# Tuning a minibinder against a phage morphogenesis protein

The starting design is a 63-residue minibinder modelled against a phage morphogenesis protein from Flavobacteriales. Its two helices lie against the target's helices, while a short strand pairs with a target strand. All structures and binding effects here are computed predictions, not measurements.

Target: MRRENNAQEFDRLRAKYRNFKRTIPQKAAITMVNFFKRNFNVGGFVDVPFQKWKKSGYPGARTTMVRSGNTRREIKKIQVSESRVVVGIGNHNHYAKIHNEGGEILITPKMRRFFWAKYKESGKEYWKWLALTTKTHIDIPQRKFIGDSKALEKTLDRMIISELKKILL

Starting design: MRRLVRVARELFRELRERGLSSYSEEDVSEDDASYRIRNTPFGVEVPFSDAFFYLLMKLFALR

Computed backbone of the complex, before any changes:
């Protein structure tokens, strides 16, 4: 009797573990995507401590093409498997990457032609400034929105702990 | 001690108390119940194939 009951209970626990293992990667991926998207709502990188975003170093940067309004939507589940979760931006989204890390963008003649075309199209003075500047580079301040975070670790641990406890119930 | 480790140890203690395992909470090392978030060139990764599940896999796969 006791051995048969333990065998049935063990098989039930094994099934709960398999379900946990199968489902936890997707739940983690969702948690990570939502966590990183939140950074755009709060204007900084949620970490310990919070890393508030700096103001742009050039006129009109809030409304320029170098500050893409689509970056929040580009945060995606890149890979979700039982062994590994990857969340990030597309590897062809170089503007999102440079904003996350900060750095310098070399101003090329092609870019100046693009800026000038945008000035003609919109009439906005910051495009003209970009087309005509004597600077060789555009300085992009870091606006970190994705990366390793102690706050993310705590958020993931809270979710994982909740799912682990369900195995015992 | 990281909260995840404490919960993993509680899980093993509970299984032992139910007569479902001979393993104790001492068998859950901090390394066995942890994972690391790692930067990638375009994002982050979390590996779930490492020691984080090792003790649970050992419990359900080998015994």
């Amino acid at each position: 009797m006791r051995r048969e009951n333990n065998a049935q209970e063990f098989d039930r626990l094994r099934a709960k573990y398999r379900n946990f293992k199968r489902t936890i990667p997707q739940k983690a991926a969702i948690t990570m995507v939502n966590f990183f998207k939140r950074n755009f709502n709060v204007g900084g990188f949620v970490d310990v401590p919070f890393q508030k975003w700096k103001k742009s170093g050039y006129p009109g940067a809030r409304t320029t093409m170098v500050r893409s309004g689509n970056t929040r939507r580009e945060i995606k589940k890149i890979q979700v498997s039982e062994s590994r979760v990857v969340v990030g931006i597309g590897n062809h989204n170089h503007y999102a990457k440079i904003h996350n890390e900060g750095g310098e963008i070399l101003i090329t003649p092609k870019m100046r032609r693009f800026f000038w075309a945008k000035y003609k199209e919109s009439g906005k003075e910051y495009w003209k400034w970009l087309a005509l500047t004597t600077k060789t580079h555009i300085d992009i301040p870091q606006r970190k929105f994705i990366g390793d975070s102690k706050a993310l670790e705590k958020t993931l641990d809270r979710m994982i702990i909740s799912e682990l406890k369900k195995i015992l119930l | 001690m990281r909260r995840l480790v404490r919960v993993a140890r509680e899980l093993f203690r509970e299984l032992r108390e139910r007569g479902l395992s001979s393993y104790s909470e001492e068998d859950v090392s901090e390394d066995d119940a942890s994972y690391r978030i790692r930067n990638t060139p375009f994002g982050v990764e979390v590996p779930f194939s490492d020691a984080f599940f090792y003790l649970l896999m050992k419990l359900f796969a080998l015994r």

The binder's first helix runs along the target's Asp157, Ile161 and Leu168, and its second meets Phe10, Tyr17 and Phe20. Between them in sequence, binder Val44 and Val46 form backbone hydrogen bonds with target Val87 and Val85. Each candidate makes replacements in the best design so far, the parent, and is compared with it.

## Phe53Leu

Binder Phe53 rests against the target's Phe20. Can leucine do the same job?

The candidate ranks far worse. Leu53 only grazes target Tyr17, and binder Arg2 loses its salt bridges to target Glu153 and Asp157. The lost ring contact may matter in this setting.

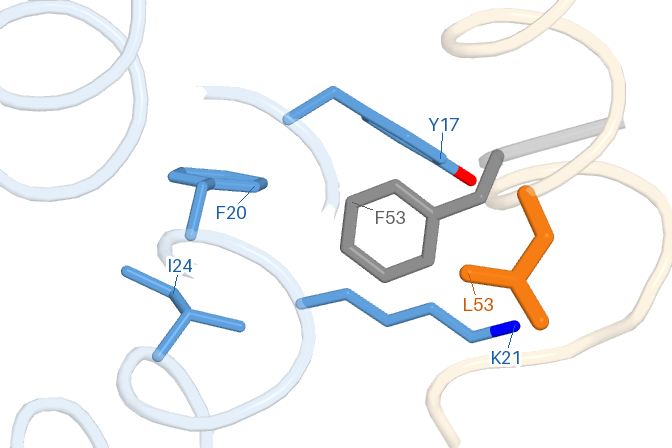
Phe53Leu near target Tyr17 and Phe20, with the old side chain gray, the new one orange and target residues blue. Each close-up shows one of several predicted models, with close polar atoms joined by dashes; the discussion ignores those that don't recur across predictions.

## Arg18Lys and Gly19Ser

Binder Arg18 forms a salt bridge with target Glu9 and a hydrogen bond to the backbone of Leu168, while binder Gly19 brushes target Arg2 and Asn6. What happens with lysine and serine here?

The pair is predicted to be very harmful. Neither new residue keeps a steady target contact, and the binder shifts. This candidate cannot separate their effects.

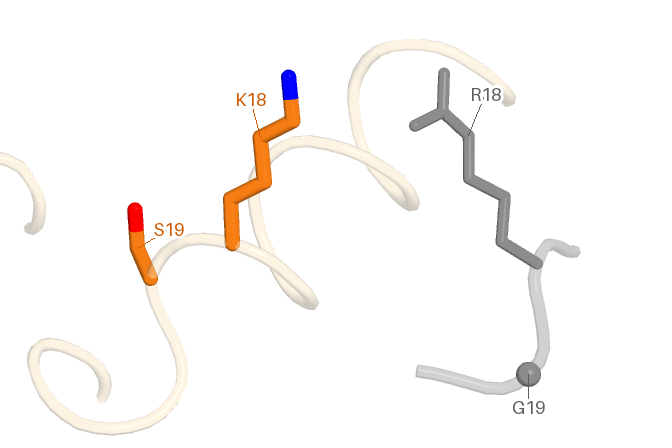
Arg18Lys and Gly19Ser, with the old binder laid onto the new pose and no target residue close enough to draw.

## Pro47Phe and Met57Gly

Binder Pro47 lightly touches target Ser83 and Arg84, and binder Met57 skims Tyr17. Does enlarging one and shrinking the other matter?

The ranking hardly moves, so the parent stays. Phe47 leans on Ser83 and Arg84, and Gly57's backbone hydrogen-bonds to Tyr17. Binder Arg2's salt bridges disappear here too, so their loss need not sink a candidate.

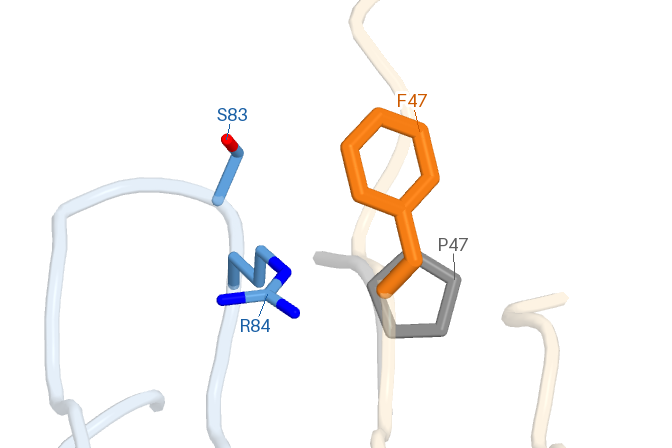
Pro47Phe beside target Ser83 and Arg84.

## Arg18Lys

Binder Arg18 links the target's Glu9 and Leu168. How does lysine fare without the neighboring serine?

It ranks far worse. Lys18 keeps the salt bridge to Glu9 but loses the hydrogen bond to Leu168's backbone. Arginine's broad guanidinium group can probably serve both partners, so charge alone seems insufficient.

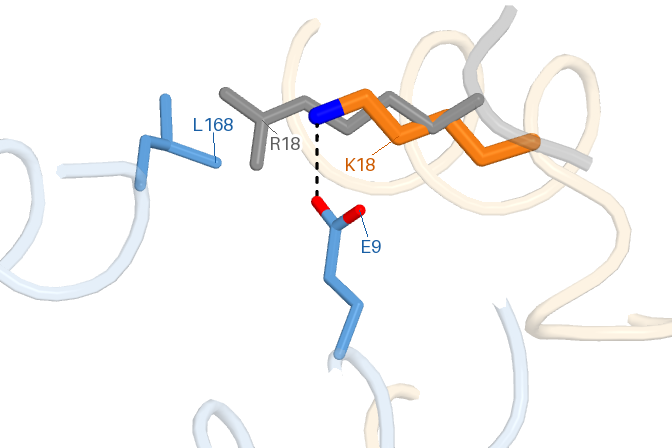
Arg18Lys with target Glu9 and Leu168.

## Glu45Leu

Binder Glu45 sits in the pairing strand and makes a salt bridge with target Arg84. Can a hydrophobic side chain take its place?

Leucine is predicted to be very harmful, and the binder can no longer be placed reliably. The charge pair may help hold the two strands in register.

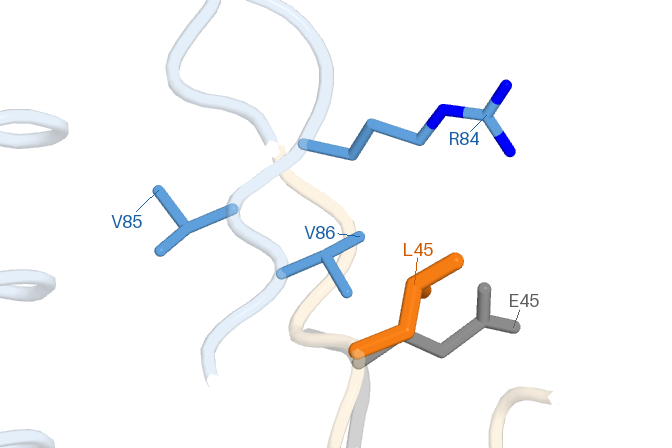
Glu45Leu beside target Arg84, Val85 and Val86.

## Phe42Glu and Phe53Arg

Binder Phe42, in a loop, touches target Ile89, Gly90, Asn91 and Lys97, and shares a backbone hydrogen bond with Ile89. Binder Phe53 meets target Phe20. What if both rings give way to charges?

This candidate ranks worse. Glu42 makes only glancing contacts around target Ile78 and Ile89, and Arg53 finds no steady partner. Aromatic packing seems to be lost with little in return.

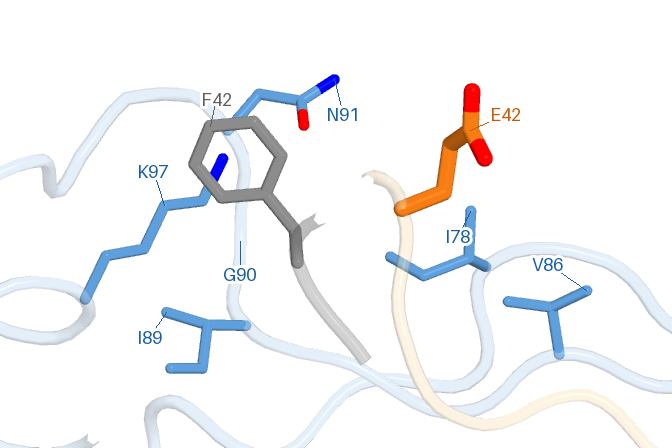
Phe42Glu near target Ile78, Val86, Ile89 and Lys97.

## Ala8Ile and Phe42Glu

Binder Ala8, in the first helix, has no steady target contact, while Phe42 lies against the target's Ile89 region. What do isoleucine and glutamate do together?

The candidate ranks better and becomes the parent, carrying both replacements forward. Glu42 now forms a salt bridge with target Arg84, and Ile8 just reaches target Leu164. Added charge pairing or a better-filled helix face could explain the gain, but this comparison cannot divide the credit.

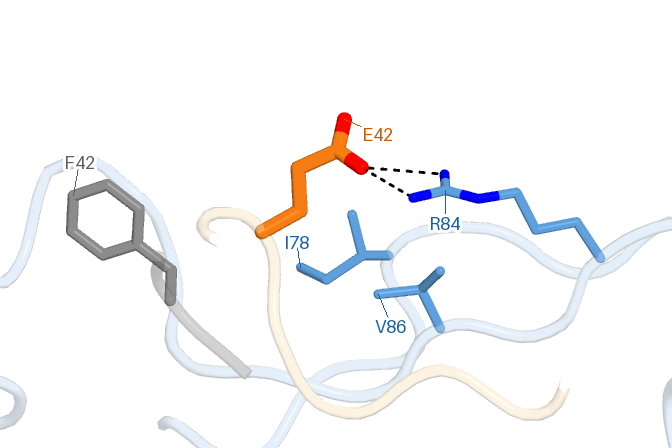
Phe42Glu with target Ile78, Arg84 and Val86, the old binder laid onto the new pose.

## Leu4Arg

Binder Leu4 lies against the target's acidic Asp157. Would arginine suit that neighbor?

The replacement is predicted to be very harmful. Arg4 makes no salt bridge and merely brushes target Leu169, while binder Arg2 loses its acidic partners. Leucine probably helps seat this end of the helix.

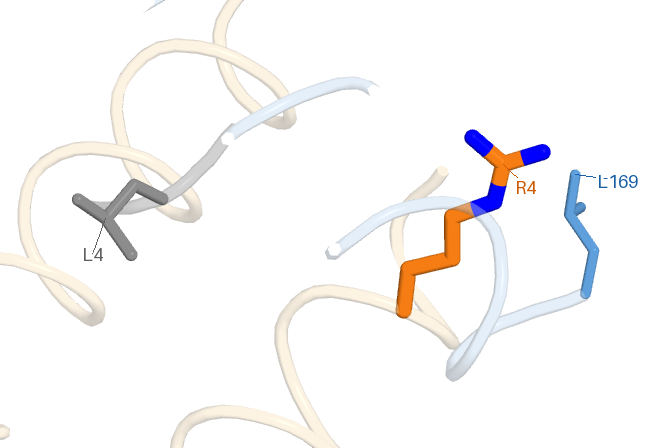
Leu4Arg near target Leu169, with the old binder laid onto the new pose.

## Glu45Asp

Binder Glu45 touches target Arg84 and Val86, pairing its charge with Arg84. Does the acid's length matter?

Shortening it is predicted to be harmless, and the parent stays. Asp45 keeps those contacts, although binder Glu42 loses its own bridge to Arg84. Taken with the leucine result, this suggests that charge matters more than reach.

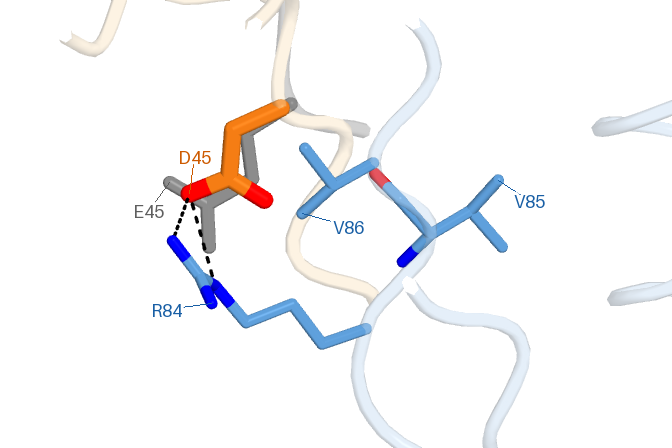
Glu45Asp beside target Arg84, Val85 and Val86.

## Leu11Met and Ile37Asn

Binder Leu11 meets target Leu164 and Leu168, and binder Ile37 nestles against Asp148, Ser149 and Leu152. How do methionine and asparagine compare?

They rank about level with the parent and are not kept. Met11 preserves both leucine contacts. Asn37 still touches Asp148 and Leu152 and hydrogen-bonds to Ser149's backbone, so this partly polar site seems to accept a compact polar group.

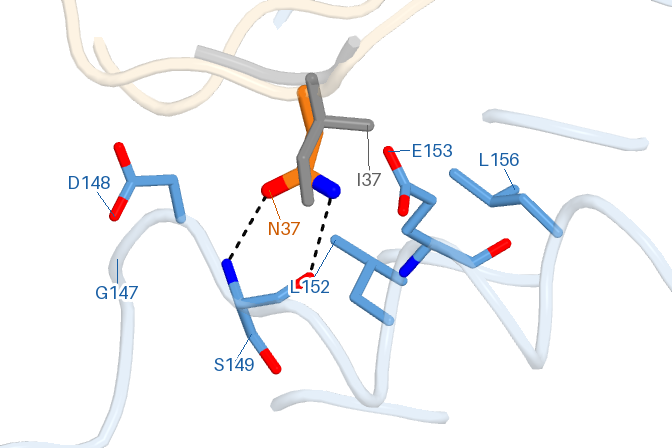
Ile37Asn among target Asp148, Ser149 and Leu152.

## Leu15Ile and Phe48His

Binder Leu15 touches target Leu168, while binder Phe48 sits among Ala28, Val85 and Ile160. Can isoleucine and histidine stand in?

The result ranks far worse. Ile15 retains its contact, but His48 leaves the hydrophobic group for target Ser83. The more polar ring is the likelier cause, though the two replacements are not separated.

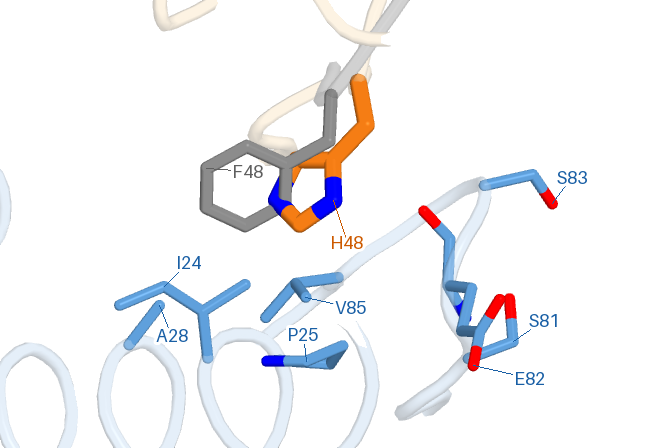
Phe48His near target Ala28, Ser83 and Val85.

## Leu11Ala and Phe52Met

Binder Leu11 spans target Leu164 and Leu168, and Phe52 has no steady target contact in this parent. What comes of trimming both?

The pair is predicted to be harmless, leaving the parent in place. Ala11 still reaches Leu168, Met52 stays clear of the target, and binder Phe60 gains contact with Leu168. Neither position appears to need its full bulk.

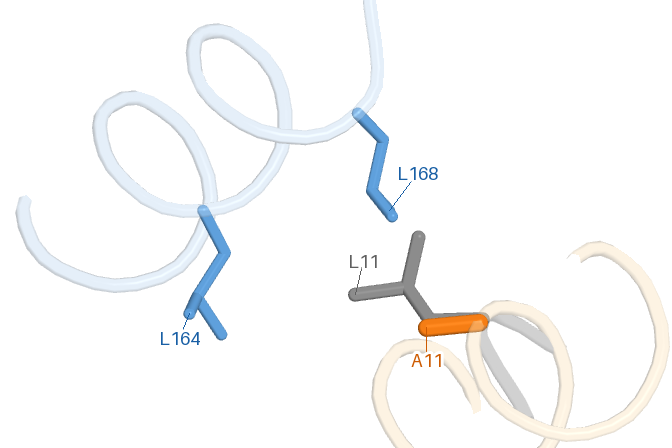
Leu11Ala with target Leu164 and Leu168.

## Ile37Trp

Binder Ile37 fits against target Asp148, Ser149 and Leu152. What does a much larger side chain do here?

It ranks far worse. Trp37 lies against target Glu153 and Leu156 instead, and the whole binder shifts. A site that accommodates isoleucine or asparagine probably lacks room for an indole ring.

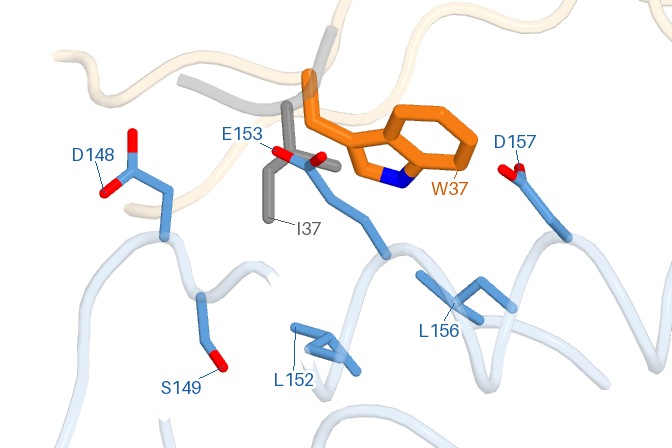
Ile37Trp near target Asp148, Leu152, Glu153 and Leu156.

## Arg2Lys and Phe60Val

Binder Arg2 forms salt bridges with target Glu153 and Asp157, and binder Phe60 touches Tyr17, Leu164 and Ile167. Will lysine and valine serve?

Together they are predicted to be very harmful. Lys2 has no steady contact, and Val60 ends up by target Ile161 and Lys165. Either the lost charge pairing or the lost aromatic packing could be responsible.

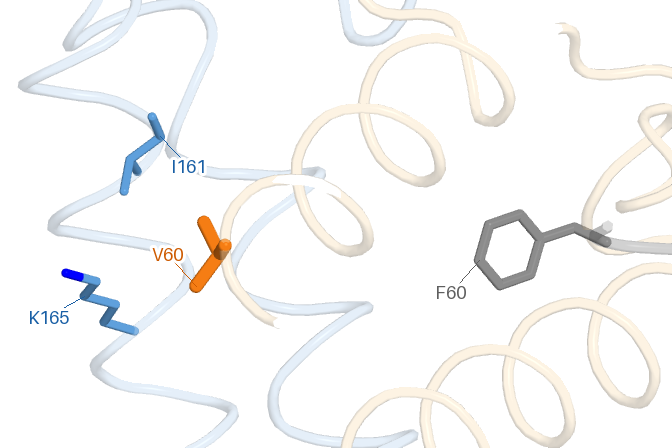
Phe60Val with target Ile161 and Lys165, the old binder laid onto the new pose.

## Arg2Phe

Binder Arg2 also rests against target Glu153 as it pairs with that acid and Asp157. Can a ring substitute?

Phenylalanine ranks worse. It finds no lasting target contact, and binder Arg3 comes away from target Ile161. An uncharged ring presumably offers this acidic patch little.

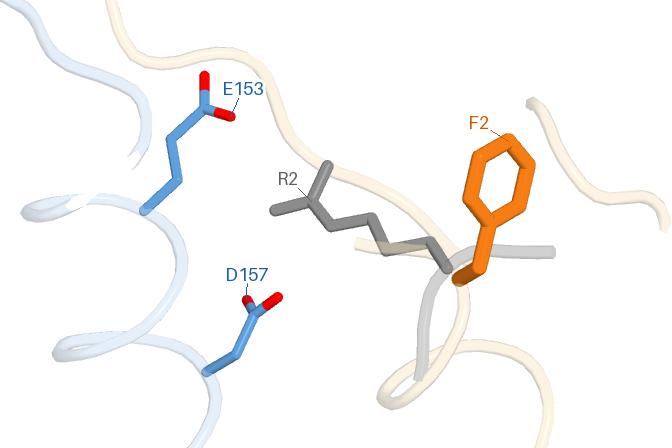
Arg2Phe near target Glu153 and Asp157.

## Glu45Pro

Binder Glu45 contacts target Arg84 and Val86 from within the strand. How does proline behave there?

The candidate ranks far worse, with no dependable placement on the target. Like leucine, proline removes the acid, and its constrained backbone may also distort the strand.

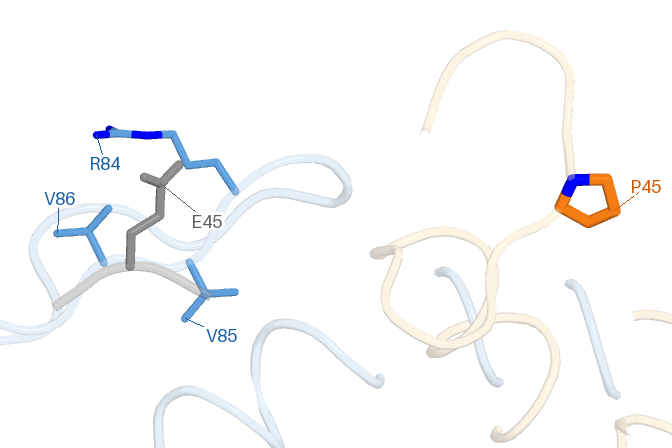
Glu45Pro near target Arg84, Val85 and Val86, with the candidate laid onto the earlier design's pose.

## Phe53Arg

In this parent, binder Phe53 touches target Lys21 and Ile24. What does arginine do now, with Ile8 and Glu42 present?

It is predicted to be helpful, and this candidate becomes the parent. Arg53 lies against target Ser83, while binder Phe48 gains contacts with Glu82 and Ser83, including a backbone hydrogen bond. Arginine may suit this polar loop, but only in the right setting. The earlier Phe42Glu and Phe53Arg candidate, which ranks below the start, differs from this one only in lacking Ile8.

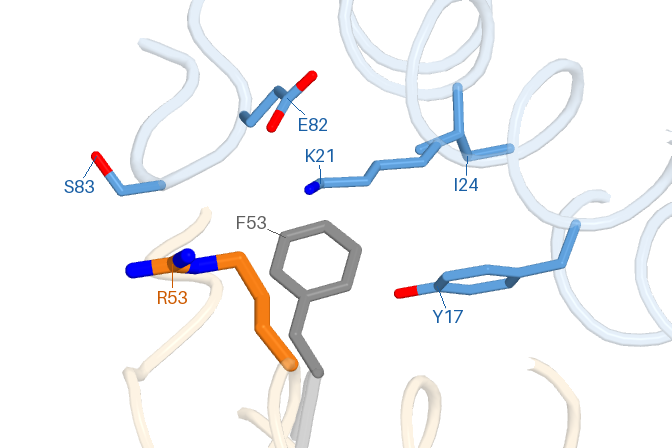
Phe53Arg with target Lys21, Ile24, Glu82 and Ser83.

## Phe48Leu

Binder Phe48 now touches target Glu82, Ser83, Val85 and Ile160, with a backbone hydrogen bond to Ser83. Is a smaller hydrophobic residue enough?

Leucine ranks far worse. It keeps the hydrogen bond and Val85 and adds target Pro25, but loses Ile160. Histidine also misses Ile160, suggesting that a large nonpolar ring is needed to span the target's strand and helix.

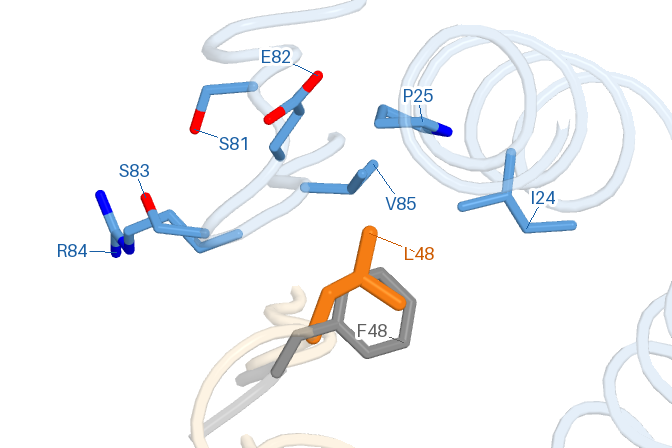
Phe48Leu near target Pro25, Glu82, Ser83 and Val85.

## Ala61Leu

Binder Ala61, near the end of the second helix, touches target Tyr17. What does extra bulk change?

The ranking is essentially unchanged, and the parent stays. Leu61 adds contact with target Arg14, while binder Arg36 loses a salt bridge to target Glu153. There seems to be room here, but no net reward for filling it.

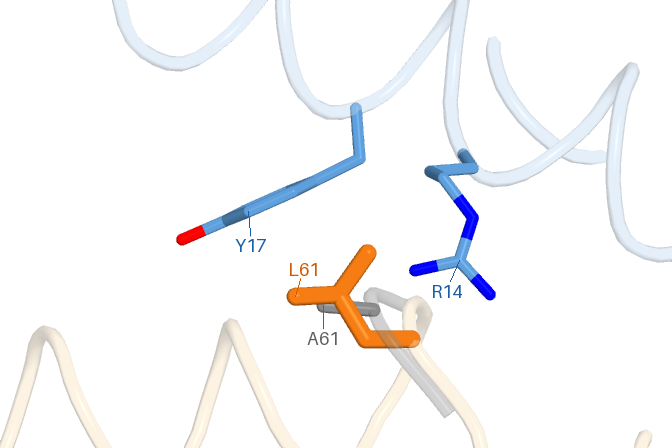
Ala61Leu beside target Arg14 and Tyr17.

## The resulting design

The best design carries Ala8Ile, Phe42Glu and Phe53Arg. It ranks far better than the start, and its interface is predicted with confidence.

Final design: MRRLVRVIRELFRELRERGLSSYSEEDVSEDDASYRIRNTPEGVEVPFSDAFRYLLMKLFALR

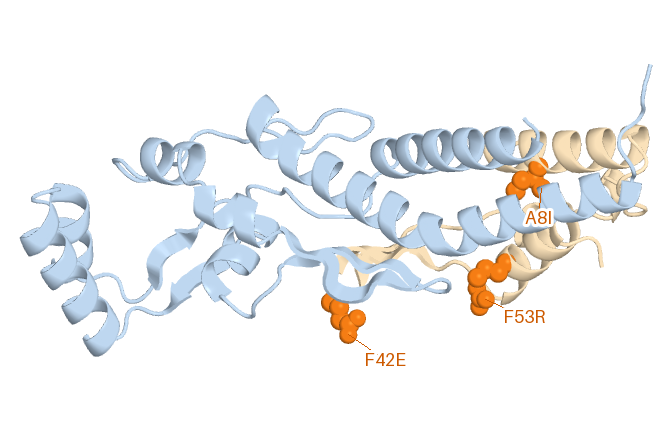
The whole final complex, with the target pale blue, the binder pale orange and side chains that differ from the start as orange spheres.

## What this target wants

The predictions favor a binder strand paired with target Val85 and Val87, with an acid at binder position 45 facing target Arg84. They favor arginine at binder position 2 for target Glu153 and Asp157, and at 18 for Glu9. The preferred hydrophobic contacts include binder Leu4 against the target helix and Phe48 reaching target Val85 and Ile160. Binder Phe60, against target Tyr17, Leu164 and Ile167, is worth keeping, though it is never replaced alone.

Binder Ile8, Glu42 and Arg53 are favored as a set, since the two charged residues do poorly without the isoleucine. Binder positions 11, 47, 52, 57 and 61 look tolerant, and 37 accepts compact side chains. The predictions argue against tryptophan at 37, leucine or proline at 45, a smaller residue at 48, arginine at 4, and assuming that lysine can do arginine's work.